Our target was a YbaB/EbfC family nucleoid-associated protein from Streptosporangiaceae.

Target sequence: MPFDPAKIDLADLDRIRDEAQQTMRRLSGAEGELSSVQGVGSGASGLITVLTDGAGRVTKIDLNPRVTRLDSPTLAEELLRAIGTAQDEAARRTQELLENALGGQLPQQMFDPDRIEALLAESDASFAAFINEKTRRMGIDGGR

Starting binder: SPDVEELPKLFSEVIQLVKKGEFTKEKMMEYLAKGDKLNLEKPVKFFKMKVTSLYEAVEAAKNQ

Structure prediction before any mutation:
Amino acid sequence: MPFDPAKIDLADLDRIRDEAQQTMRRLSGAEGELSSVQGVGSGASGLITVLTDGAGRVTKIDLNPRVTRLDSPTLAEELLRAIGTAQDEAARRTQELLENALGGQLPQQMFDPDRIEALLAESDASFAAFINEKTRRMGIDGGR
Amino acid sequence: SPDVEELPKLFSEVIQLVKKGEFTKEKMMEYLAKGDKLNLEKPVKFFKMKVTSLYEAVEAAKNQ
């Protein structure tokens, strides 16, 4: 059915609904799981454990009392290693969730956080093109 | 989960209002506020963009 820019067609509304709902479900599923992502890292042979959230912020550092047997430079180095490991794991898990949420049904499965913003911008641009076409056709017709 | 389906449900309600000719600015604001109550960042941003754009399309159609 050709779209009539002067009227919103019911078939266009159903298509708009279905496409938007699919995106909302994918984003909602990914965001729910993303809020539970944690990174875990260890150092000093298990005497240091670090947890992060999905953004890589350190949320817990667990030190076995025996870490005080390390000199300060060694303790600092092992702690930095544990933090880095936890942050890397959080980033990897986050990327995997986004890839699964957005690319599970698409032929091109290249995902990163910036791709979600691009998909959002592309979806909005399609709706903006609809509005622009309606305005342009009204001006072309000169009709009032 | 209920969180996965809440925004799709709200958007379906908006589409029904458009089909009935009852999608007013007041209803748009009501649905934007419903979205803001959900603890979801990117899905709510997308929902609000689509609801607002749909309202603008409906208003443009009325002025044609």
């Amino acid at each position: 059915m050709p779209f009539d820019p002067a009227k919103i067609d019911l078939a266009d509304l159903d298509r708009i609904r279905d496409e938007a709902q699919q995106t909302m479900r994918r984003l909602s599923g990914a965001e729910g799981e993303l809020s539970s992502v944690q990174g875990v890292g260890s150092g000093a042979s298990g005497l240091i454990t670090v947890l992060t959230d999905g953004a890589g912020r350190v949320t817990k550092i667990d030190l076995n009392p025996r870490v005080t047997r390390l000199d300060s430079p060694t303790l600092a180095e092992e702690l930095l290693r544990a933090i880095g490991t936890a942050q890397d794991e959080a980033a990897r898990r986050t990327q995997e969730l986004l890839e699964n949420a957005l690319g599970g049904q698409l032929p091109q499965q290249m995902f990163d956080p910036d791709r979600i913003e691009a998909l959002l911008a592309e979806s909005d641009a399609s709706f903006a093109a609809f509005i622009n076409e309606k305005t342009r056709r009204m001006g072309i017709d000169g009709g009032r | 989960s209920p969180d996965v389906e809440e925004l799709p449900k709200l958007f379906s309600e908006v589409i029904q209002l458009v089909k009935k000719g009852e999608f007013t600015k007041e209803k748009m604001m009501e649905y934007l506020a419903k979205g803001d109550k959900l603890n979801l960042e990117k899905p709510v941003k997308f929902f609000k963009m689509k609801v607002t754009s749909l309202y603008e399309a409906v208003e443009a159609a009325k002025n044609q």

Every structure and binding effect here was computed rather than measured, and would need confirming by experiment.

## Variant 1

We began with F11A/E41D/A61G. In the parent, meaning the best design so far, Phe11 lay against the target's Ile16, Arg17, Ala20 and Met24. Binder Glu41 made a backbone hydrogen bond to target Glu31, while Ala61 had no steady partner.

The variant came out behind in the prediction. The binder sat differently, with Ala11 beside target Met24, Leu27 and Ser28, and Asp41 disengaged. Losing the large aromatic ring probably mattered, though the mutations were not tested separately.

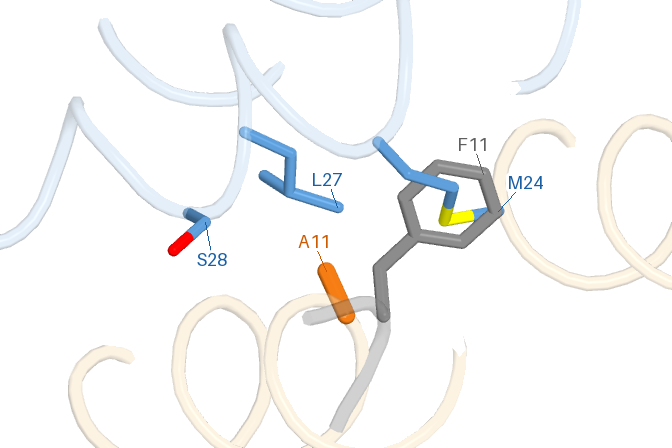
F11A near target Met24, Leu27 and Ser28, with the parent overlaid on the new pose, the old side chain gray, the new one orange and target residues blue. Throughout, dashed lines are the polar contacts of just the one model drawn; some don't hold up in repeat predictions, and the text doesn't count them.

## Variant 2

Next came I15A/A60S/Q64M. The binder's Ile15, on helix 1, touched target Leu13 and Arg17, and its terminal Gln64 touched target Met138. Ala60 made no lasting contact.

By the model, this variant was far less likely to bind, and it could not be placed reliably. Alanine may have been too small to cover target Leu13.

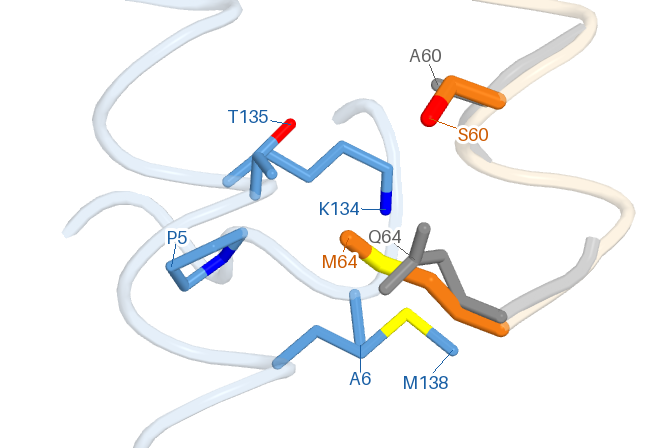
Q64M and A60S on the parent's pose, near target Pro5, Lys134 and Met138.

## Variant 3

P43H/F46L changed helix 3. There Pro43 met the target's Leu27, Ser28 and Glu31, and Phe46 nestled among target Ala20, Thr23, Met24, Leu27 and Leu120.

The pair was predicted to bind much more weakly, with no dependable pose. Histidine may have crowded proline's spot, or leucine may have underfilled the ring's largely hydrophobic site.

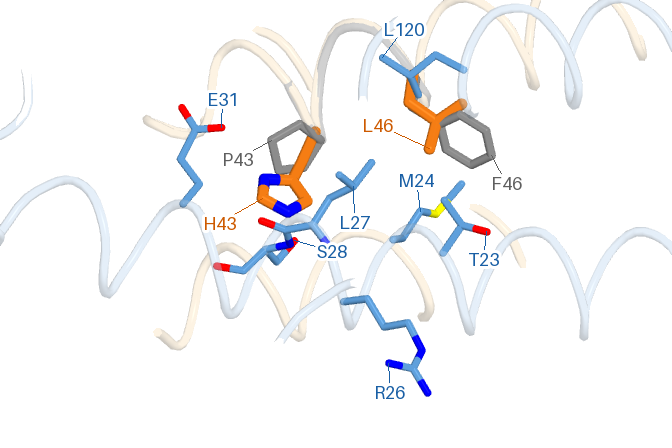
F46L and P43H on the parent's pose, with target Met24, Leu27, Ser28 and Leu120.

## Variant 4

V4K/I15L/E41Q replaced a valine beside target Arg25 and Ser28, the isoleucine on target Leu13 and Arg17, and the glutamate next to target Glu31.

The prediction put it far behind, leaving its placement uncertain. A lysine near the target's Arg25 could have been repelled, and leucine, branching differently, may have been a poor substitute for isoleucine.

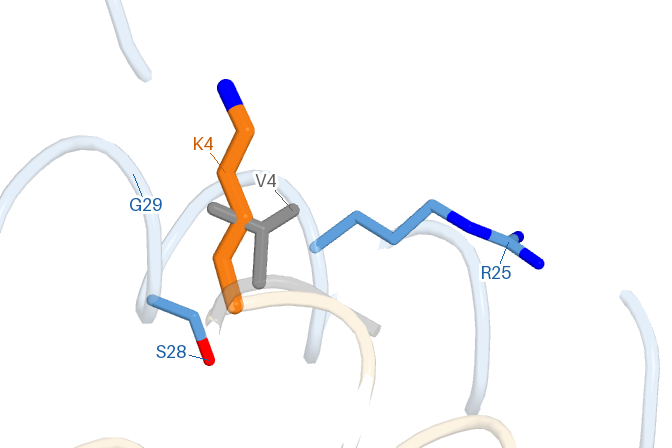
V4K on the parent's pose, beside target Arg25, Ser28 and Gly29.

## Variant 5

With M49L/S53V/A61K we returned to helix 3. Met49 touched target Asp124, while Ser53 hydrogen-bonded to that aspartate and leaned on target Phe127. The binder's Ala61 had no regular partner.

Predicted binding was much weaker, and no reliable complex emerged. Valine could not have kept serine's side-chain hydrogen bond, which was one possible cause.

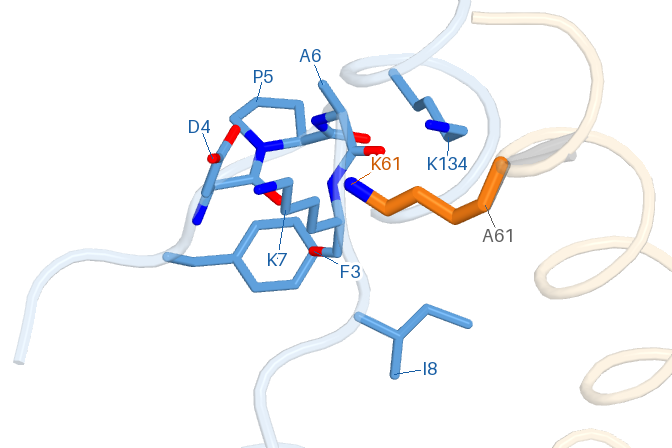
A61K on the parent's pose, near target Pro5, Lys7, Ile8 and Lys134.

## Variant 6

F11D/K19Y/F47M altered two binder phenylalanines that both contacted target Met24. It also replaced Lys19, which touched target Leu10 and Leu13 and formed a salt bridge with target Asp14.

The model found binding far less likely and settled on no arrangement. Putting a charged aspartate against a hydrophobic patch was plausibly costly, as was giving up the salt bridge.

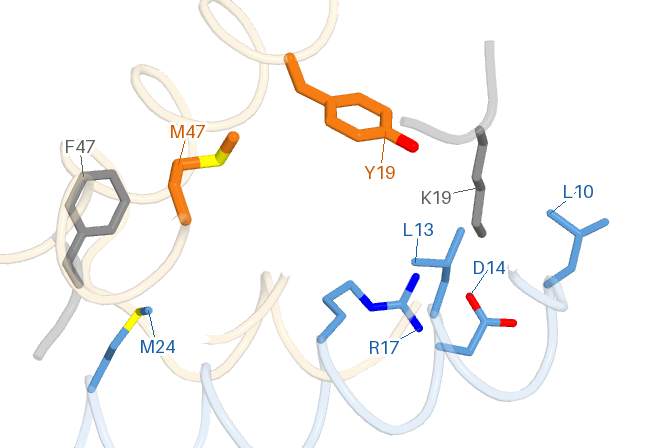
K19Y and F47M on the parent's pose, with target Leu13, Asp14 and Met24.

## Variant 7

In P8F/F11E, both mutations fell on helix 1. Pro8 rested against target Gln21, Met24 and Arg25, with a backbone hydrogen bond to the glutamine, and Phe11 covered the neighboring patch around target Ala20.

This one came out far behind in the prediction, without a trustworthy pose. Burying an acid was again a suspect, although the bulk added at binder position 8 could also have interfered.

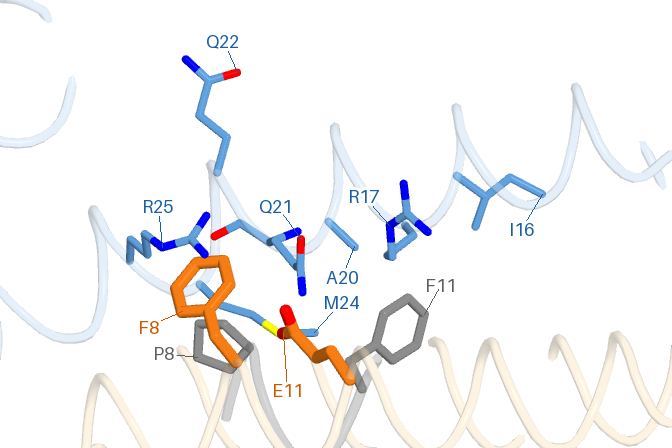
P8F and F11E on the parent's pose, facing target Ala20, Gln21, Met24 and Arg25.

## Variant 8

P43Y/Q64E exchanged the proline that sat against target Leu27, Ser28 and Glu31, and the glutamine on target Met138.

It was predicted to bind far more weakly, and its position was unresolved. As with histidine, a large ring may not have fitted where compact proline had.

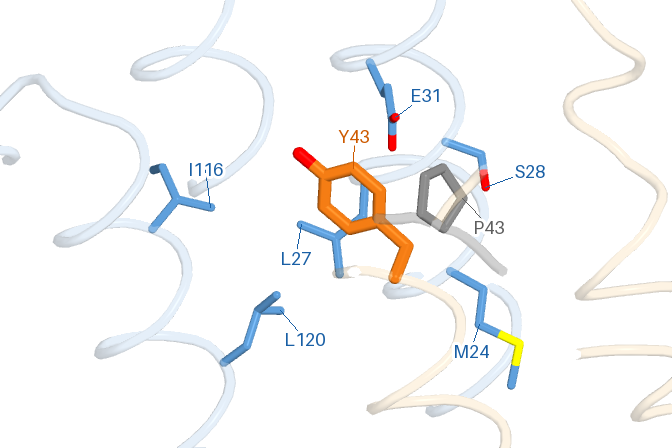
P43Y among target Met24, Leu27, Ser28 and Glu31.

## Variant 9

Then came K42Y/K50A, both on helix 3. Lys42 had a salt bridge to target Glu117 and a backbone hydrogen bond to target Glu31. Lys50 only grazed target Ser123 and Phe127.

This variant came out ahead in the prediction and became the parent. In a shifted pose, Tyr42 lay against target Leu34, Leu98 and Leu120, while Ala50 had no steady contact. The bridges to target Glu117 disappeared, but binder Ser12 gained a hydrogen bond to target Gln21, and binder Met28 reached target Thr135 and Met138. An aromatic ring probably suited that leucine cluster, though trimming Lys50 may also have helped the binder resettle.

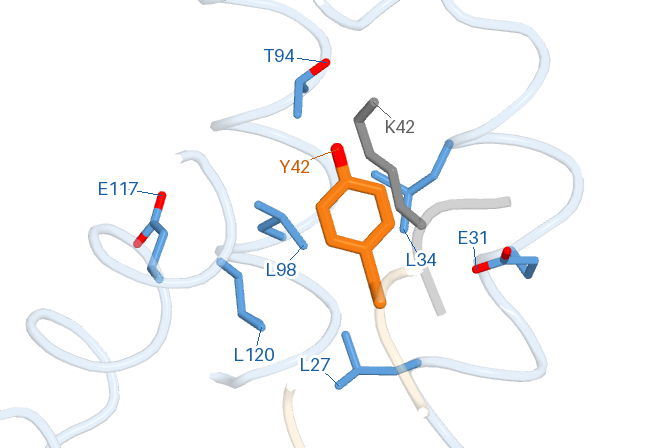
K42Y with target Leu34, Leu98, Glu117 and Leu120.

## Variant 10

On this parent, L32M/F47R/E56D changed a leucine that brushed target Ile131 and the phenylalanine on target Met24. It also shortened Glu56, which touched target Pro5 and Met138 and paired with target Lys134.

Binding became much less likely, by the model, which offered no convincing pose. The likeliest explanation was arginine's charge arriving at a hydrophobic contact.

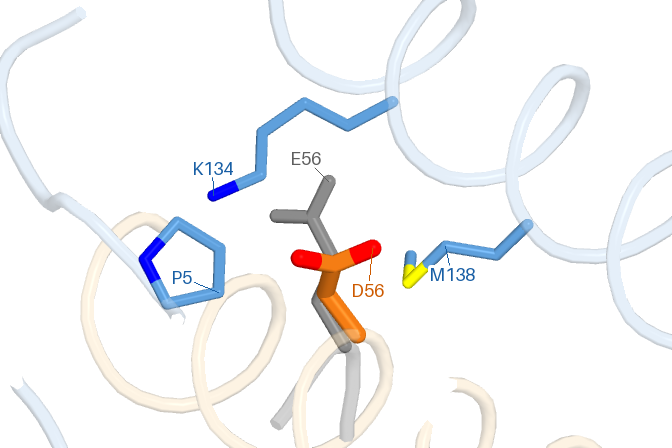
E56D on the parent's pose, with target Pro5, Lys134 and Met138.

## Variant 11

E5M/Y42E/F47G involved the binder's Glu5, salt-bridged to target Arg25, its Tyr42 in the leucine cluster, and its Phe47 on target Met24.

The result fell far behind in the prediction and could not be positioned with confidence. Removing two aromatic rings and a salt bridge presumably stripped away too much, and glycine may have loosened helix 3.

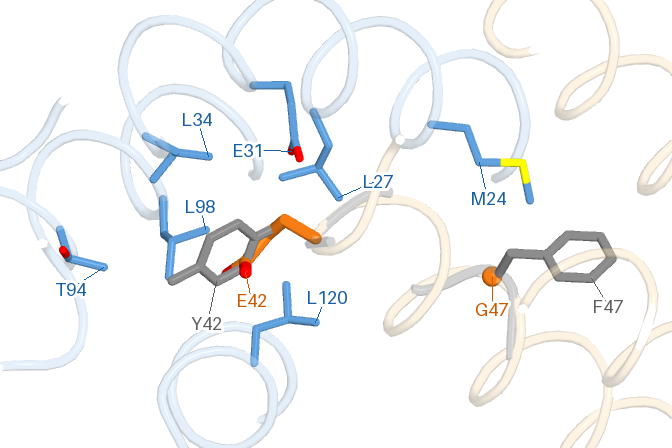
Y42E and F47G on the parent's pose, with target Met24, Leu34, Leu98 and Leu120.

## Variant 12

I15F/S53A revisited the isoleucine on target Leu13 and Arg17. Binder Ser53, in this parent, touched target Phe3 and hydrogen-bonded to target Lys134.

The variant was predicted to bind much more weakly. The pose moved, and although Phe15 added contact with target Asp14, binder Val18 and Lys19 both left target Leu13. Ala53 merely skimmed target Met110 and Ile116. The larger ring may have pried its neighbors away, with the lost hydrogen bond perhaps adding to the cost.

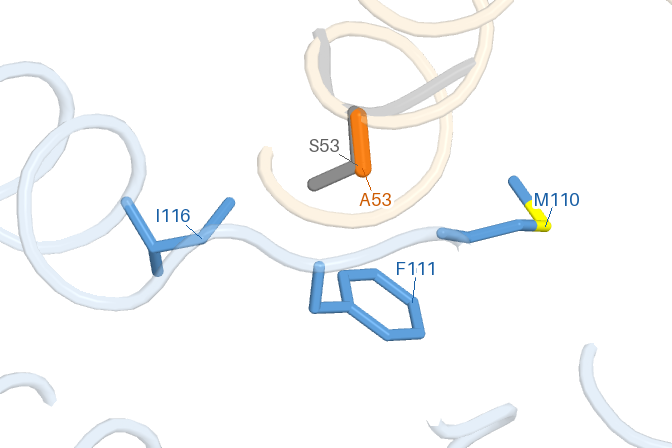
S53A near target Met110, Phe111 and Ile116, with the parent overlaid on the new pose.

## Variant 13

T52S/E56N changed two binder residues that touched target Lys134, the glutamate through a salt bridge.

The prediction came out about level, so the parent stayed. Neither new residue held a steady contact, and in the shifted pose binder Tyr42 also reached target Thr94. The salt bridge therefore seemed dispensable, or at least replaceable.

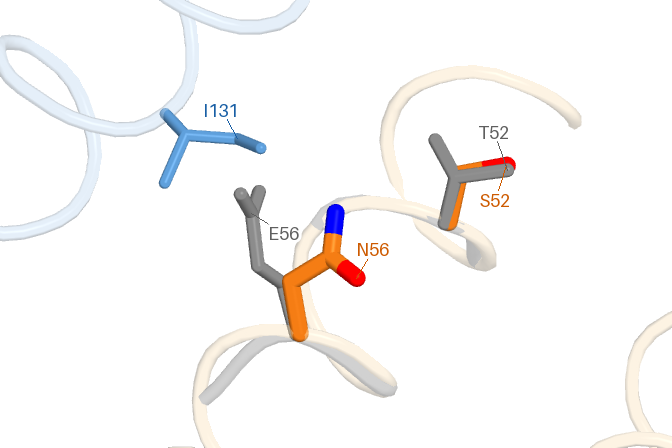
E56N and T52S near target Ile131, with the parent overlaid on the new pose.

## Variant 14

Next was V4E/E41T/T52I. Val4 touched target Ser28, and Thr52 touched target Lys134. Glu41 bonded through its backbone to target Glu31, but sat near the like charge of target Asp124.

Predicted to bind more tightly, this variant became the parent. Thr41 kept the backbone bond and added another hydrogen bond to target Glu31. Ile52 settled on target Ile131, while Glu4 scarcely reached target Ser28. Binder Lys25 and Lys45 gained contacts with target Met138 and Asp124, respectively. Trading repulsion for a hydrogen bond and adding hydrophobic packing could both have helped, but neither was isolated.

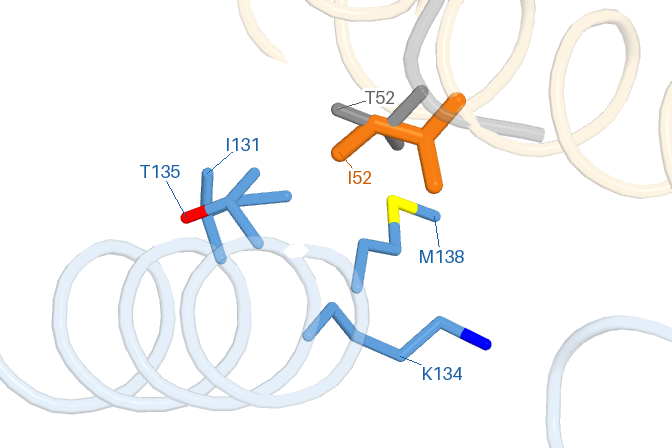
T52I with target Ile131, Lys134, Thr135 and Met138.

## Variant 15

K19R/K45F/E56W replaced binder residues salt-bridged to target Asp14, Asp124 and Lys134, respectively. Lys45 also hydrogen-bonded to the target backbone at Leu120 and Glu122.

By the model, binding was less likely. Arg19 preserved lysine's contacts, but the pose shifted, taking Phe45 to target Phe111 and Pro113, and Trp56 to target Glu122, Ser123 and Ser126. Helix 2 lost contacts with target Thr135 and Met138. The new rings apparently did not repay the loss of Lys45's polar network.

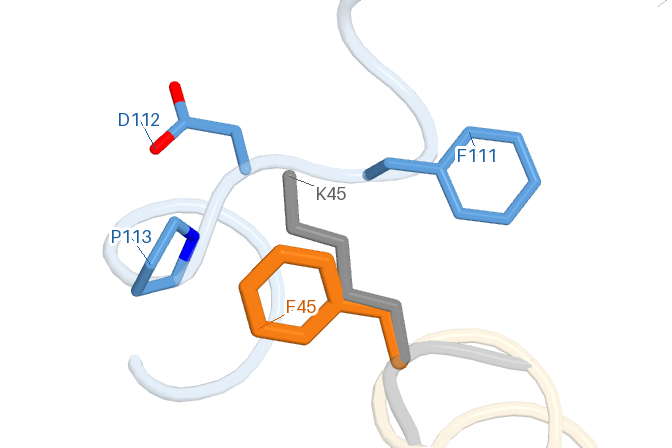
K45F near target Phe111, Asp112 and Pro113, with the parent overlaid on the new pose.

## Variant 16

In I15F/K25M/P43A, the original isoleucine lay on target Leu13 and Arg17, the lysine on target Met138, and the proline on target Leu27 and Ser28.

The prediction left this variant far behind, with no secure placement. Phenylalanine may again have been too bulky at binder position 15. And since a small replacement for Pro43 had now fared like the large ones, proline's particular shape may have mattered more than size alone.

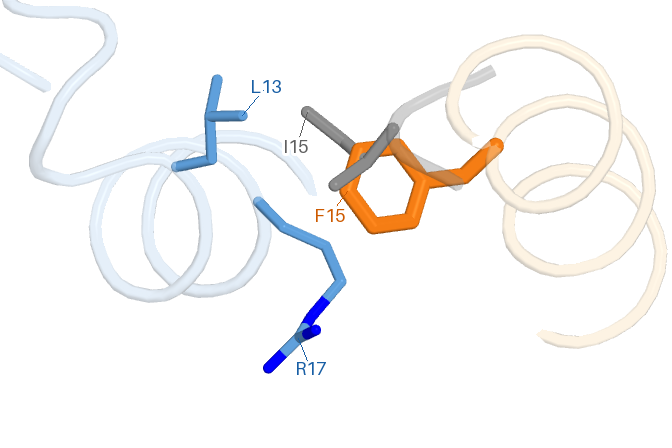
I15F on the parent's pose, against target Leu13 and Arg17.

## Variant 17

E5V/A57G changed the glutamate paired with target Arg25 and the helix 3 alanine resting on target Ile8.

Weaker binding was predicted. Val5 found no steady partner, Gly57 hardly touched target Pro5 and Ile8, and binder Lys25 and Met28 let go of target Met138. Either the missing salt bridge or glycine's smaller size and greater flexibility could have been responsible.

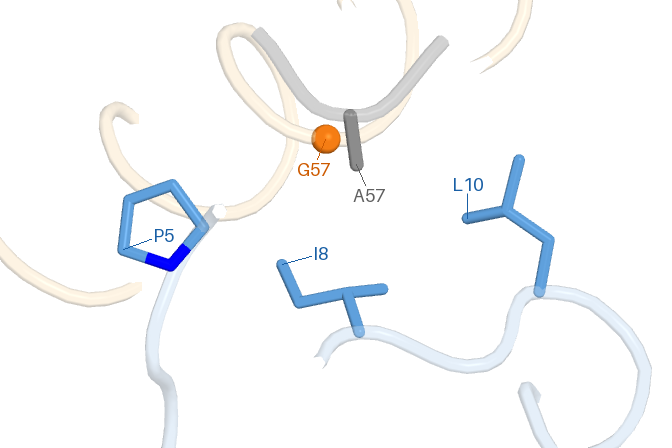
A57G beside target Pro5, Ile8 and Leu10.

## Variant 18

L40K/V58T altered a loop leucine lying against target Glu31 and a helix 3 valine on target Leu10.

The variant came out behind in the prediction. Lys40 made only glancing contact with target Ser28 and Glu31, forming no salt bridge, and Thr58 disengaged. Binder Tyr42 also lost target Leu120. Nonpolar packing seemed more useful here than a nearby opposite charge.

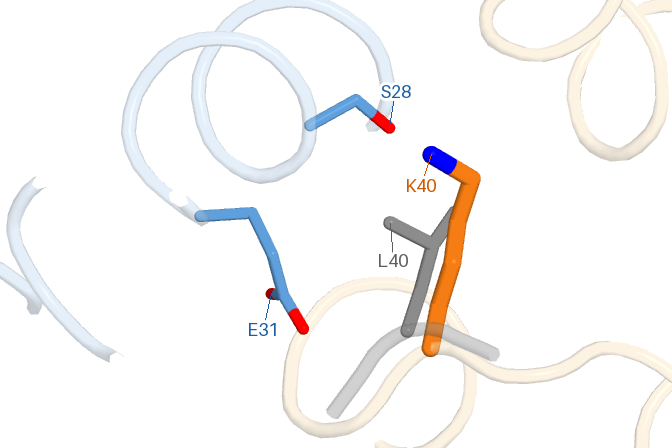
L40K beside target Ser28 and Glu31.

## What the predictions favored

The best design was variant 14, which carried V4E/E41T/K42Y/K50A/T52I. It came out far ahead of the start in the prediction, with a confidently modelled interface.

Final binder: SPDEEELPKLFSEVIQLVKKGEFTKEKMMEYLAKGDKLNLTYPVKFFKMAVISLYEAVEAAKNQ

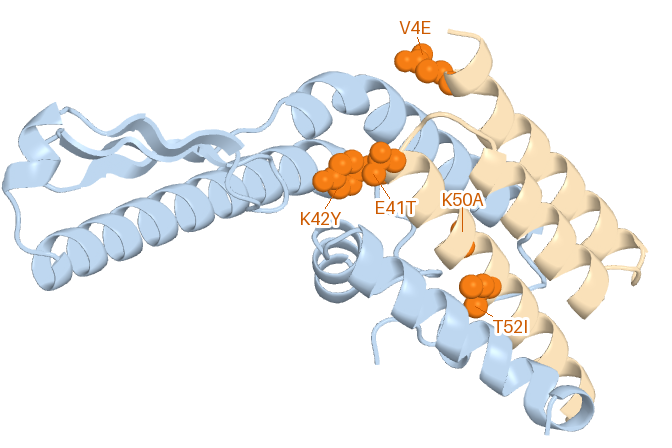
The final complex, with the target pale blue, the binder pale orange and side chains that differ from the start as orange spheres.

So what did this target want? Because mutations always came in groups, the lessons for single positions remained inferences. The predictions favored aromatic binder residues on hydrophobic target surfaces: Phe11, Phe46 and Phe47 around target Met24, and Tyr42 against target Leu34, Leu98 and Leu120. They favored keeping the binder's compact Pro8 and Pro43, along with nonpolar Ile15, Leu40, Met49, Ile52, Ala57 and Val58.

Around that core, the model preferred matched polar partners: binder Glu5 with target Arg25, a positive residue at binder position 19 with target Asp14, binder Thr41 with target Glu31, and binder Lys45 with target Asp124 and the nearby backbone.

On the binder, the predictions argued against charged or tiny replacements for the aromatic anchors, reshaping Ile15 or Pro43, putting glycine into helix 3, and trading Lys45 for a hydrophobic ring.